# Fitting an antibody to a ferredoxin's loops

How do you grip a surface where greasy rings sit right beside charges of both signs? Our target, a putative dioxygenase ferredoxin subunit from Gammaproteobacteria, poses that problem: an antibody must cover prolines and a tyrosine while accommodating histidines, arginines and carboxylates.

Here is the target: MTSSDWTAVARVGEIPDQQCLRCDIDDEPIAVYNLRGEYFAIEDRCSHDDGELADGWVENGCAVCPRHGARFDIRTGRVTAPPAYEDIHSFPLRVVGDVIEVYDDRD

And here is our starting antibody Fv: VH: QVQLQQWGAGLLKPSETLSLTCAVYGGSLSDSLLSWIRQPPGKGLEWIGEITDDGSTNYNPSLKSRVTMSVDTSKNQFSLKVSSVTAADTAVYFCARELHEGGGMDVWGKGTTVTVSS VL: QSVLTQPPSASGTPGQRVSISCSGSSSNIGRSSVWWYQQLPGTAPKLLIFEDNQRPSGVPDRFSGSKSGTSASLAISGLRSEDEADYYCAALELSLKMWVFGTGTKVTVL

Predicted structure:
């Protein structure tokens, strides 16, 4: 089920560089990352085993799952390293004033 | 420093089952992703499949019907079986562990030569 | 089956720069990072480059990688006799959920 509106998830400055903040939109876990002052939202889920990506770390613009090292490009949600082989969803994100908003565009 | 040692029967007849073991030393299986790769004499590398420390597997589709991998965490060991071998399965077989840092296989076993008689 | 294409050989004299190409497709190199492995005679492969252009600890900076479109390249500058080996590129073939390797390039130091 998709949201009909943008959800405020954080303020600028609340997410340290190369880190993320967890949130839930429509009961779906989402991670919001800061990459050198740009913000991106992807599923907080490894497509291999549903592990939480927010428990891991960021390397070279990728979220690294701490369970077995699956990697996902934070800007796009594209899988970049095994044992995952399927992309995860990337969400529309905007900054309005100092508020970071995410839109759940999944059908 | 993590090391991989591997062993298994090196001479087989057609239709037998290839069985190899790879043991982890100097570290833990925890959070491990291990691949098996083979190299026929004078030829390139072919990926066979991978297994996690909790037993999740993914196999090369061309080999999947004949391949089984398993893990024994109490012994820090991974196993490979390839059933119904033919001469085409003659190769050096390697186990290798993948890095969390960017993927790729950075720690390799020395290889086990498997020959399937014709 | 799915394979990345490399020249079968490359050569140079000590001190020269040697480049090795790796050609793939939109379903592998076009979507995946590229890794490079060095295999000295009679030994297991060794990871040389990961994520297109990154070097693991202990790999000299004279090895460098690049990727453009569906192709990648490994360069060896300051060629040395110990660089005589086989070199393989690798990528993920996401359509088949597998690792694929290149055909391999034998580097000879003259």
């Amino acid at each position: 089920m998709t949201s009909s509106d943008w959800t405020a998830v954080a303020r600028v400055g609340e997410i340290p560089d190369q880190q993320c903040l967890r949130c839930d939109i429509d009961d779906e876990p989402i991670a919001v990352y800061n990459l050198r002052g740009e913000y991106f939202a992807i599923e907080d889920r490894c497509s291999h085993d549903d592990g939480e990506l927010a428990d891991g770390w960021v390397e070279n613009g990728c979220a690294v799952c701490p369970r077995h090292g699956a990697r996902f490009d934070i800007r796009t949600g594209r899988v970049t390293a095994p044992p995952a082989y399927e992309d995860i969803h990337s969400f529309p994100l905007r900054v309005v004033g100092d508020v970071i908003e995410v839109y759940d565009d999944r059908d | 420093q993590v090391q991989l040692q591997q062993w298994g029967a090196g001479l087989l007849k057609p239709s037998e089952t290839l069985s190899l073991t790879c043991a982890v030393y100097g570290g833990s299986l925890s959070d491990s992703l291990l691949s098996w790769i083979r190299q026929p004499p004078g030829k390139g590398l072919e990926w066979i499949g991978e297994i996690t420390d909790d037993g999740s597997t993914n196999y090369n589709p061309s080999l999947k019907s004949r391949v089984t991998m398993s893990v024994d965490t109490s012994k820090n060991q991974f196993s490979l079986k390839v059933s119904s071998v033919t001469a085409a399965d003659t190769a050096v077989y390697f186990c290798a562990r993948e890095l969390h840092e960017g993927g790729g296989m950075d720690v390799w076993g020395k290889g086990t030569t498997v020959t399937v008689s014709s | 089956q799915s394979v990345l294409t490399q020249p079968p050989s490359a050569s140079g004299t000590p001190g020269q720069r040697v480049s090795i190409s790796c050609s793939g497709s939109s379903s592998n190199i076009g979507r995946s990072s590229v890794w490079w492995y060095q295999q000295l005679p009679g030994t297991a492969p060794k990871l040389l480059i990961f994520e297109d252009n990154q070097r693991p600890s202990g790999v000299p900076d004279r090895f460098s990688g690049s990727k453009s479109g569906t192709s990648a390249s490994l360069a060896i500058s300051g060629l040395r006799s110990e660089d005589e080996a086989d070199y393989y590129c690798a990528a993920l073939e996401l359509s088949l959920k597998m690792w694929v390797f290149g055909t391999g390039t034998k580097v000879t130091v003259l």

Numbering runs sequentially along each chain. All the structures and binding effects we discuss are predictions from a model, with no experimental measurement behind them. Each trial modifies the best design so far, which we call the template, and is compared with it.

## 1. Heavy-chain D31Y and G102D

We begin with heavy-chain D31Y and G102D, and predicted affinity falls sharply. In the template, D31 of CDR-H1 rests against target R67, while G102 of CDR-H3 grazes target E59 and R71. The variant cannot be placed reliably, so we cannot tell whether the added bulk or the relocated charge is responsible.

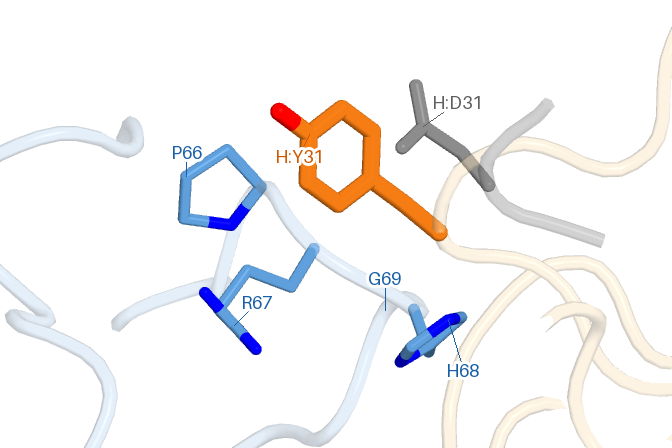
Heavy-chain D31Y is laid onto the earlier pose, with the old side chain gray, the new one orange, and target P66, R67, H68 and G69 blue. In every panel, a dashed line is a polar contact in that particular model; the discussion ignores those that don't recur across predictions.

## 2. Heavy-chain S32H and light-chain L92F

Pairing heavy-chain S32H with light-chain L92F is predicted to diminish binding greatly. S32 in CDR-H1 skims target H68, and L92 in CDR-L3 lies against target P82. No dependable pose emerges with the larger rings, either of which might crowd the interface.

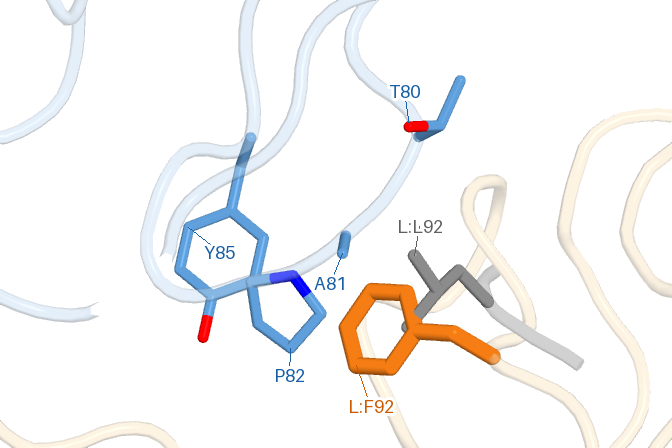
Light-chain L92F appears with target T80, A81, P82 and Y85.

## 3. Heavy-chain N58I and H100K

With heavy-chain N58I and H100K, predicted affinity again falls steeply. N58 in CDR-H2 only brushes target Y85, whereas H100 in CDR-H3 packs against target H68 and G69 and makes a backbone hydrogen bond to R71. Lysine may be a poor replacement for that flat ring, but the new pose is uncertain and both substitutions remain suspects.

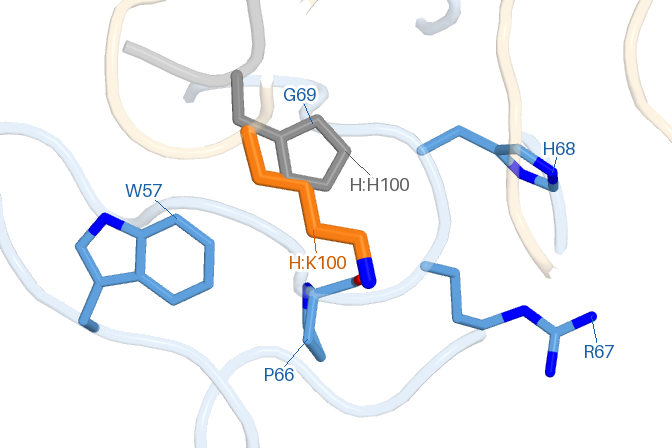
Heavy-chain H100K is shown among target W57, H68 and G69.

## 4. Heavy-chain L33I and G102E

Heavy-chain L33I plus G102E is expected to reduce affinity severely. L33 in CDR-H1 covers target P82 and P83, a fit that isoleucine's earlier branch might spoil. Alternatively, an acid at heavy-chain 102 might repel target E59, here as in trial 1. Without a reliable pose, we cannot choose.

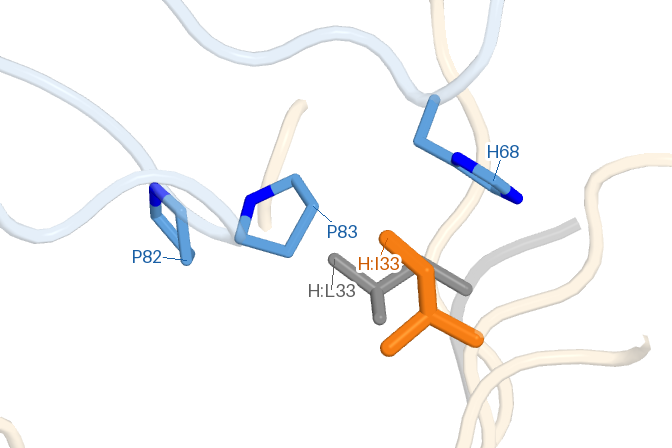
Target H68, P82 and P83 accompany heavy-chain L33I.

## 5. Heavy-chain D53S

Now take heavy-chain D53S alone: predicted affinity falls a long way. D53 in CDR-H2 hydrogen-bonds to target H68, and the serine variant finds no convincing placement. We infer that a short, neutral hydroxyl cannot stand in for this carboxylate.

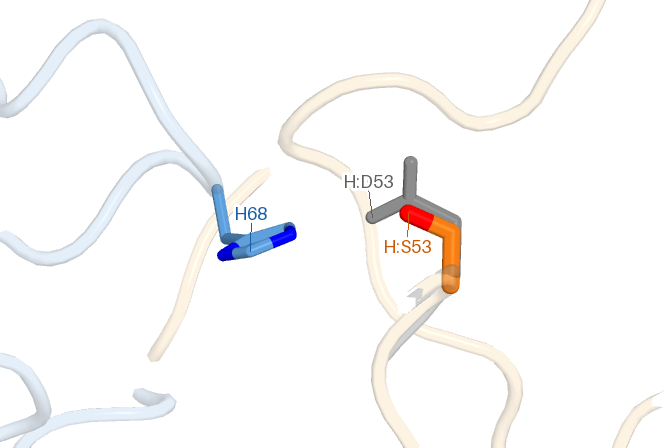
Heavy-chain D53S is overlaid on the earlier pose beside target H68.

## 6. Heavy-chain G104A

Heavy-chain G104A is predicted to boost binding, and it enters the template. Neither residue at this CDR-H3 position touches the target consistently, so contacts do not explain the gain. Alanine restricts the backbone more than glycine does, which may steady the loop.

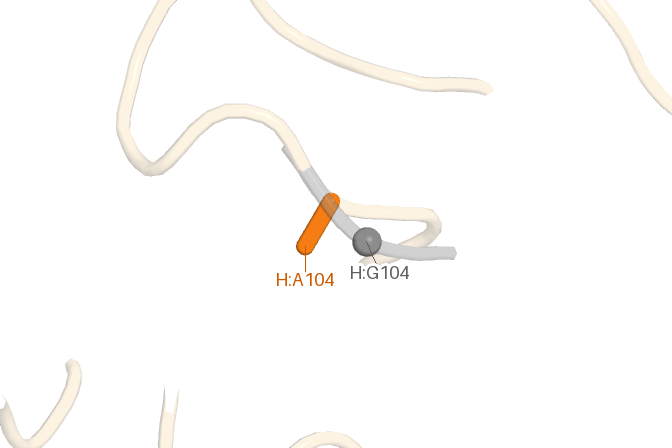
Heavy-chain G104A has no target residue near enough to draw.

## 7. Heavy-chain D31N and light-chain E51D

Predicted affinity rises with heavy-chain D31N and light-chain E51D, and we carry both forward. The neutral N31 still leans on target R67. Shortening E51 in CDR-L2 costs a hydrogen bond to target N60 and a salt bridge to R71, leaving a glancing touch on N60. Meanwhile, light-chain R31 no longer sits close to target R78. Less repulsion between those arginines may help, but this trial alone cannot assign credit.

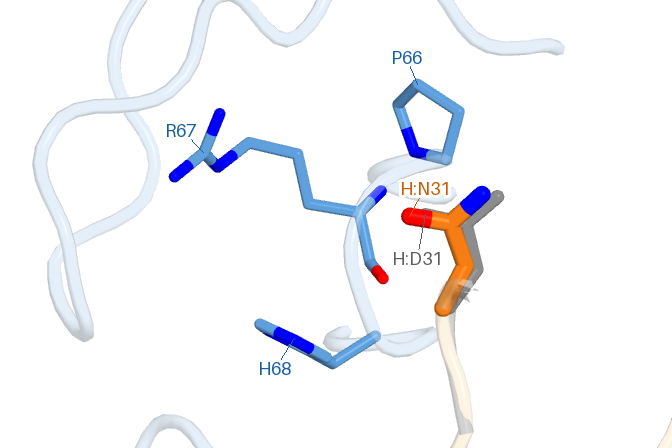
Heavy-chain D31N appears beside target P66, R67 and H68.

## 8. Heavy-chain G102P

Heavy-chain G102P leaves predicted affinity about level, so the template stands. Proline packs against target R71, which glycine only grazes, and light-chain K97 gains packing with target E86. This CDR-H3 position apparently tolerates a rigid, uncharged ring without profiting from it.

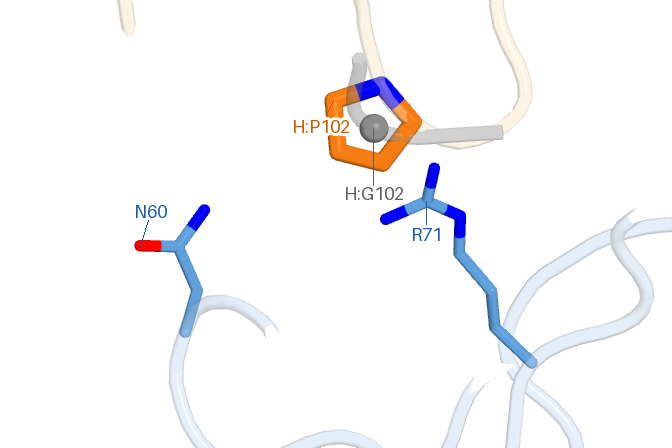
Heavy-chain G102P is drawn with target N60 and R71.

## 9. Heavy-chain E101G

Heavy-chain E101G makes little difference to predicted binding and is not adopted. E101 in CDR-H3 has no lasting target contact, and glycine just brushes target R71. Elsewhere, light-chain D51 gains a salt bridge with R71 while heavy-chain D54 approaches the like-charged target D49. Perhaps those effects cancel.

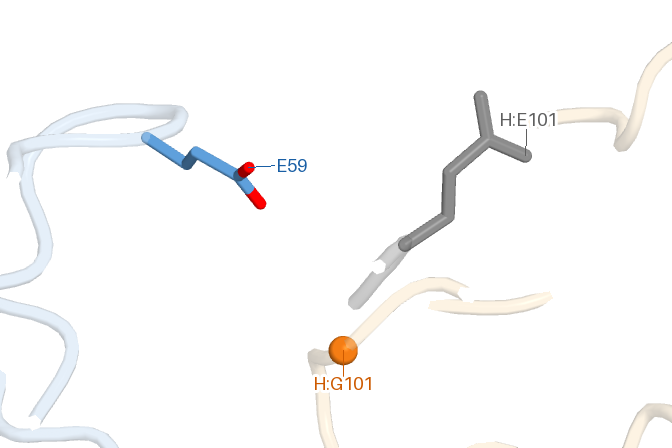
Heavy-chain E101G is shown near target E59.

## 10. Heavy-chain D54Q

Next, heavy-chain D54Q is expected to reduce affinity. Both side chains make only marginal contact with target H68, so the contacts offer no explanation. Aspartate often supports tight turns, and it may do so here in CDR-H2.

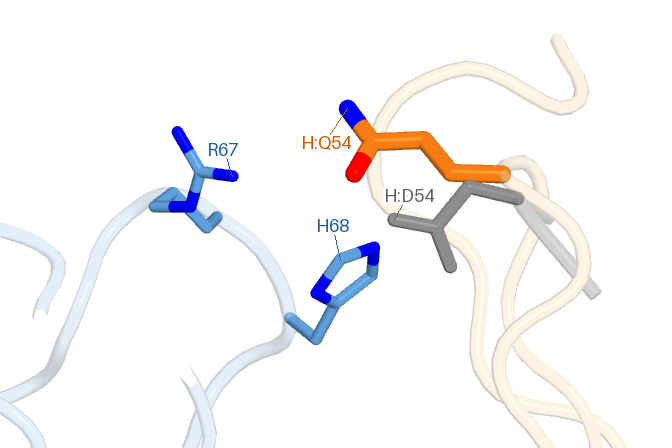
Target R67 and H68 are drawn with heavy-chain D54Q.

## 11. Light-chain K97R

Predicted affinity holds steady with light-chain K97R, and we keep lysine. Either residue at this CDR-L3 position lies against target Y85 and forms a salt bridge with E86. A long side chain with a positive tip seems to be what counts.

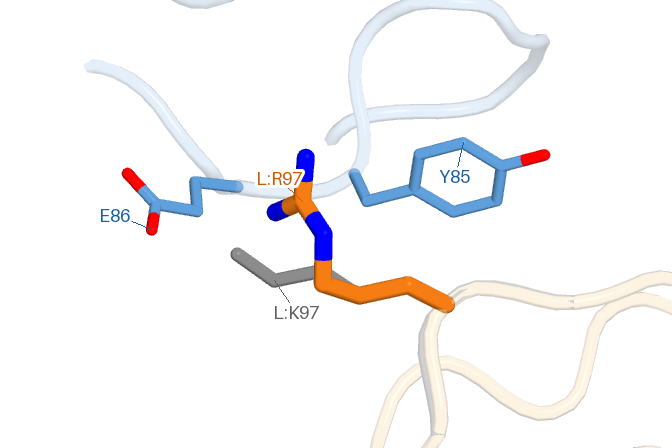
Light-chain K97R appears with target Y85 and E86.

## 12. Light-chain D51E

The reversal, light-chain D51E, leaves predicted binding essentially unchanged, so D51 stays. Glutamate recovers the hydrogen bond to target N60 and the salt bridge to R71, although heavy-chain E101 now sits near another acid, target E59. Notice what this suggests about trial 7: if either residue serves at light-chain 51, that gain probably comes from heavy-chain D31N.

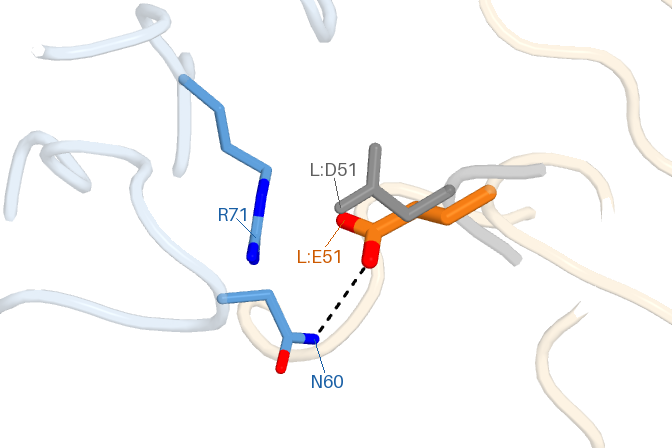
Light-chain D51E is shown beside target N60 and R71.

## 13. Heavy-chain G103A and light-chain R31Y

Together, heavy-chain G103A and light-chain R31Y are predicted to diminish binding drastically. In CDR-H3, alanine keeps glycine's faint contact with target R71 but loses those with A81 and P82. In CDR-L1, tyrosine trades the salt bridge with target D87 for a hydrogen bond and packs against R78 and D87.

Light-chain W35 also gains packing with target A81, and light-chain D51 pairs with target R71. The lost charge pair or a distorted loop may outweigh these additions.

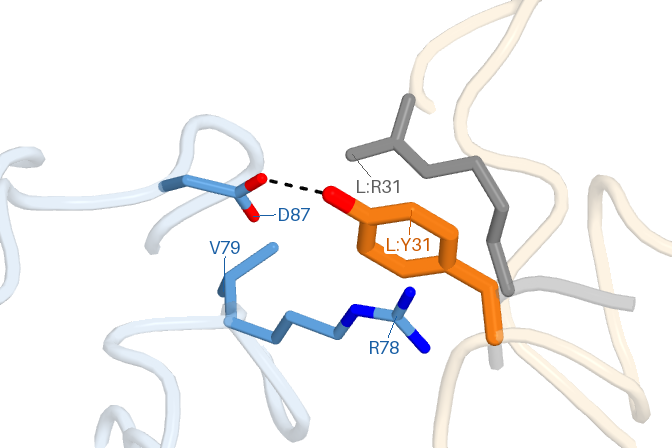
Light-chain R31Y is drawn with target R78, V79 and D87.

## 14. Heavy-chain E50F and light-chain K97W

Introduce heavy-chain E50F and light-chain K97W, and predicted affinity falls heavily. Both original residues pack against target Y85; E50 in CDR-H2 also hydrogen-bonds to it, while K97 pairs with target E86. The variant has no trustworthy pose, plausibly because bulky aromatics cannot reproduce those polar interactions.

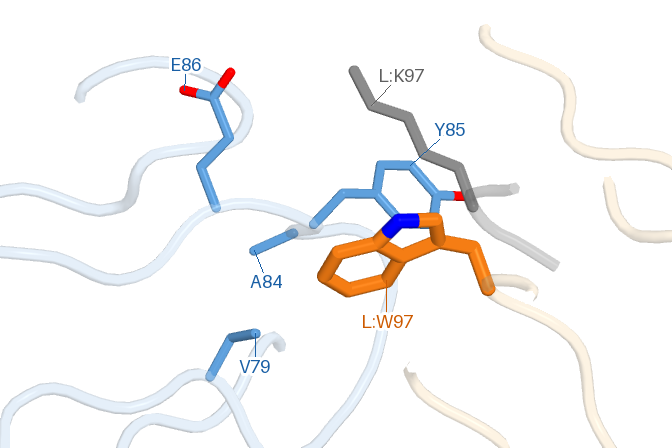
Light-chain K97W appears among target V79, A84, Y85 and E86.

## 15. Heavy-chain T52Q

Heavy-chain T52Q is expected to reduce affinity greatly. The compact threonine in CDR-H2 nestles against target H68. Glutamine may be too long for that space, though the variant's placement is too uncertain to tell.

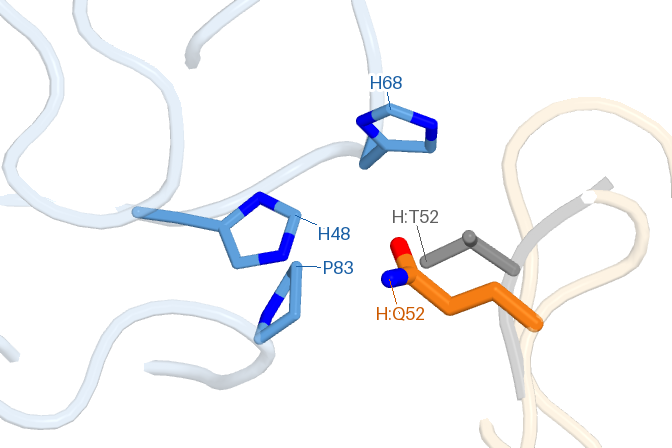
Heavy-chain T52Q is shown with target H48, H68 and P83.

## 16. Heavy-chain E98W and E101G

With heavy-chain E98W and E101G, predicted affinity rises sharply, and both CDR-H3 substitutions join the template. Where E98 rests against target G69, tryptophan meets P82, and an aromatic face is a natural partner for a proline ring. G101 only skims target W57 and E59.

Elsewhere, heavy-chain E50 gains packing with target P83, light-chain F50 meets target E59, and light-chain S32 hydrogen-bonds to the backbone of target V79. Since E101G alone is neutral in trial 9, tryptophan is the likely driver, although it may need the glycine's flexibility.

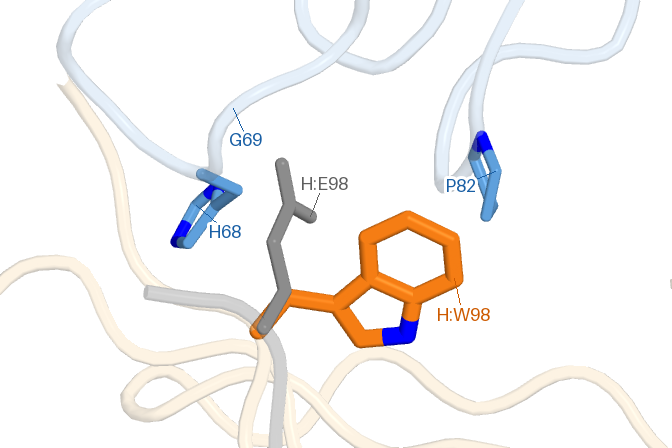
Heavy-chain E98W appears with target H68, G69 and P82.

## 17. Heavy-chain T52H

Heavy-chain T52H is predicted to diminish binding severely. Histidine still packs against target H68, but heavy-chain E50 loses its packing with target P83. Hydrogen bonds also vanish between heavy-chain S56 and target H48, and between light-chain S32 and target V79. Taken with T52Q, this suggests that larger residues here push the partners out of register.

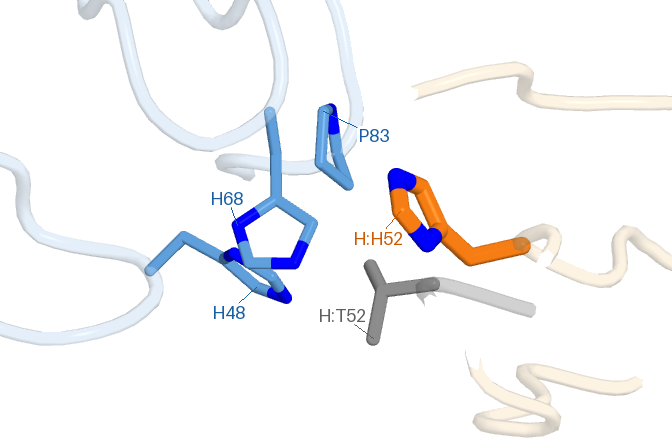
Heavy-chain T52H is drawn beside target H48, H68 and P83.

## What this target wants

The best design comes from trial 16 and carries heavy-chain D31N, E98W, E101G and G104A with light-chain E51D. Its interface is confidently modelled, and its predicted binding is far better than at the start.

Here is its sequence: VH: QVQLQQWGAGLLKPSETLSLTCAVYGGSLSNSLLSWIRQPPGKGLEWIGEITDDGSTNYNPSLKSRVTMSVDTSKNQFSLKVSSVTAADTAVYFCARWLHGGGAMDVWGKGTTVTVSS VL: QSVLTQPPSASGTPGQRVSISCSGSSSNIGRSSVWWYQQLPGTAPKLLIFDDNQRPSGVPDRFSGSKSGTSASLAISGLRSEDEADYYCAALELSLKMWVFGTGTKVTVL

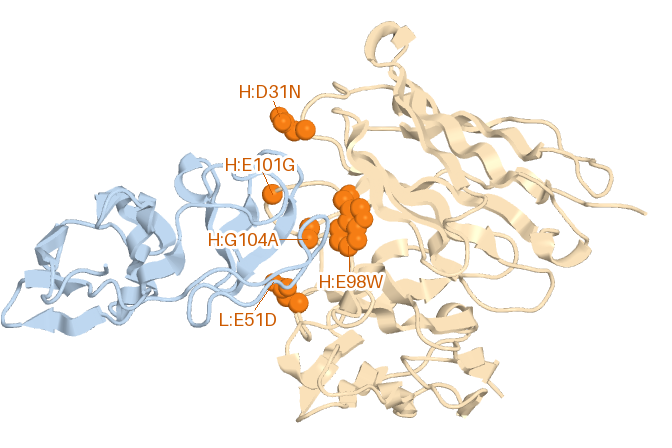
The final complex shows the target in pale blue, the binder in pale orange, and side chains that differ from the start as orange spheres.

The predictions favor a hydrophobic cover over target P82 and P83, built from heavy-chain L33 and W98 with light-chain L92 and W99. Around it, they favor matched polar partners: heavy-chain D53 for target H68, heavy-chain E50 for target Y85, light-chain R31 for target D87, and lysine or arginine at light-chain 97 for target E86. Either acid suits light-chain 51, near target R71.

On the heavy chain, they also favor compact T52 and the H100 ring against target H68, aspartate at 54, alanine at 104 and probably asparagine at 31. They argue against enlarging heavy-chain 52 or removing the carboxylate at 53. More tentatively, because these substitutions come in pairs, they discourage acids at heavy-chain 102 and aromatics in place of the charged residues facing target Y85, E86 and D87.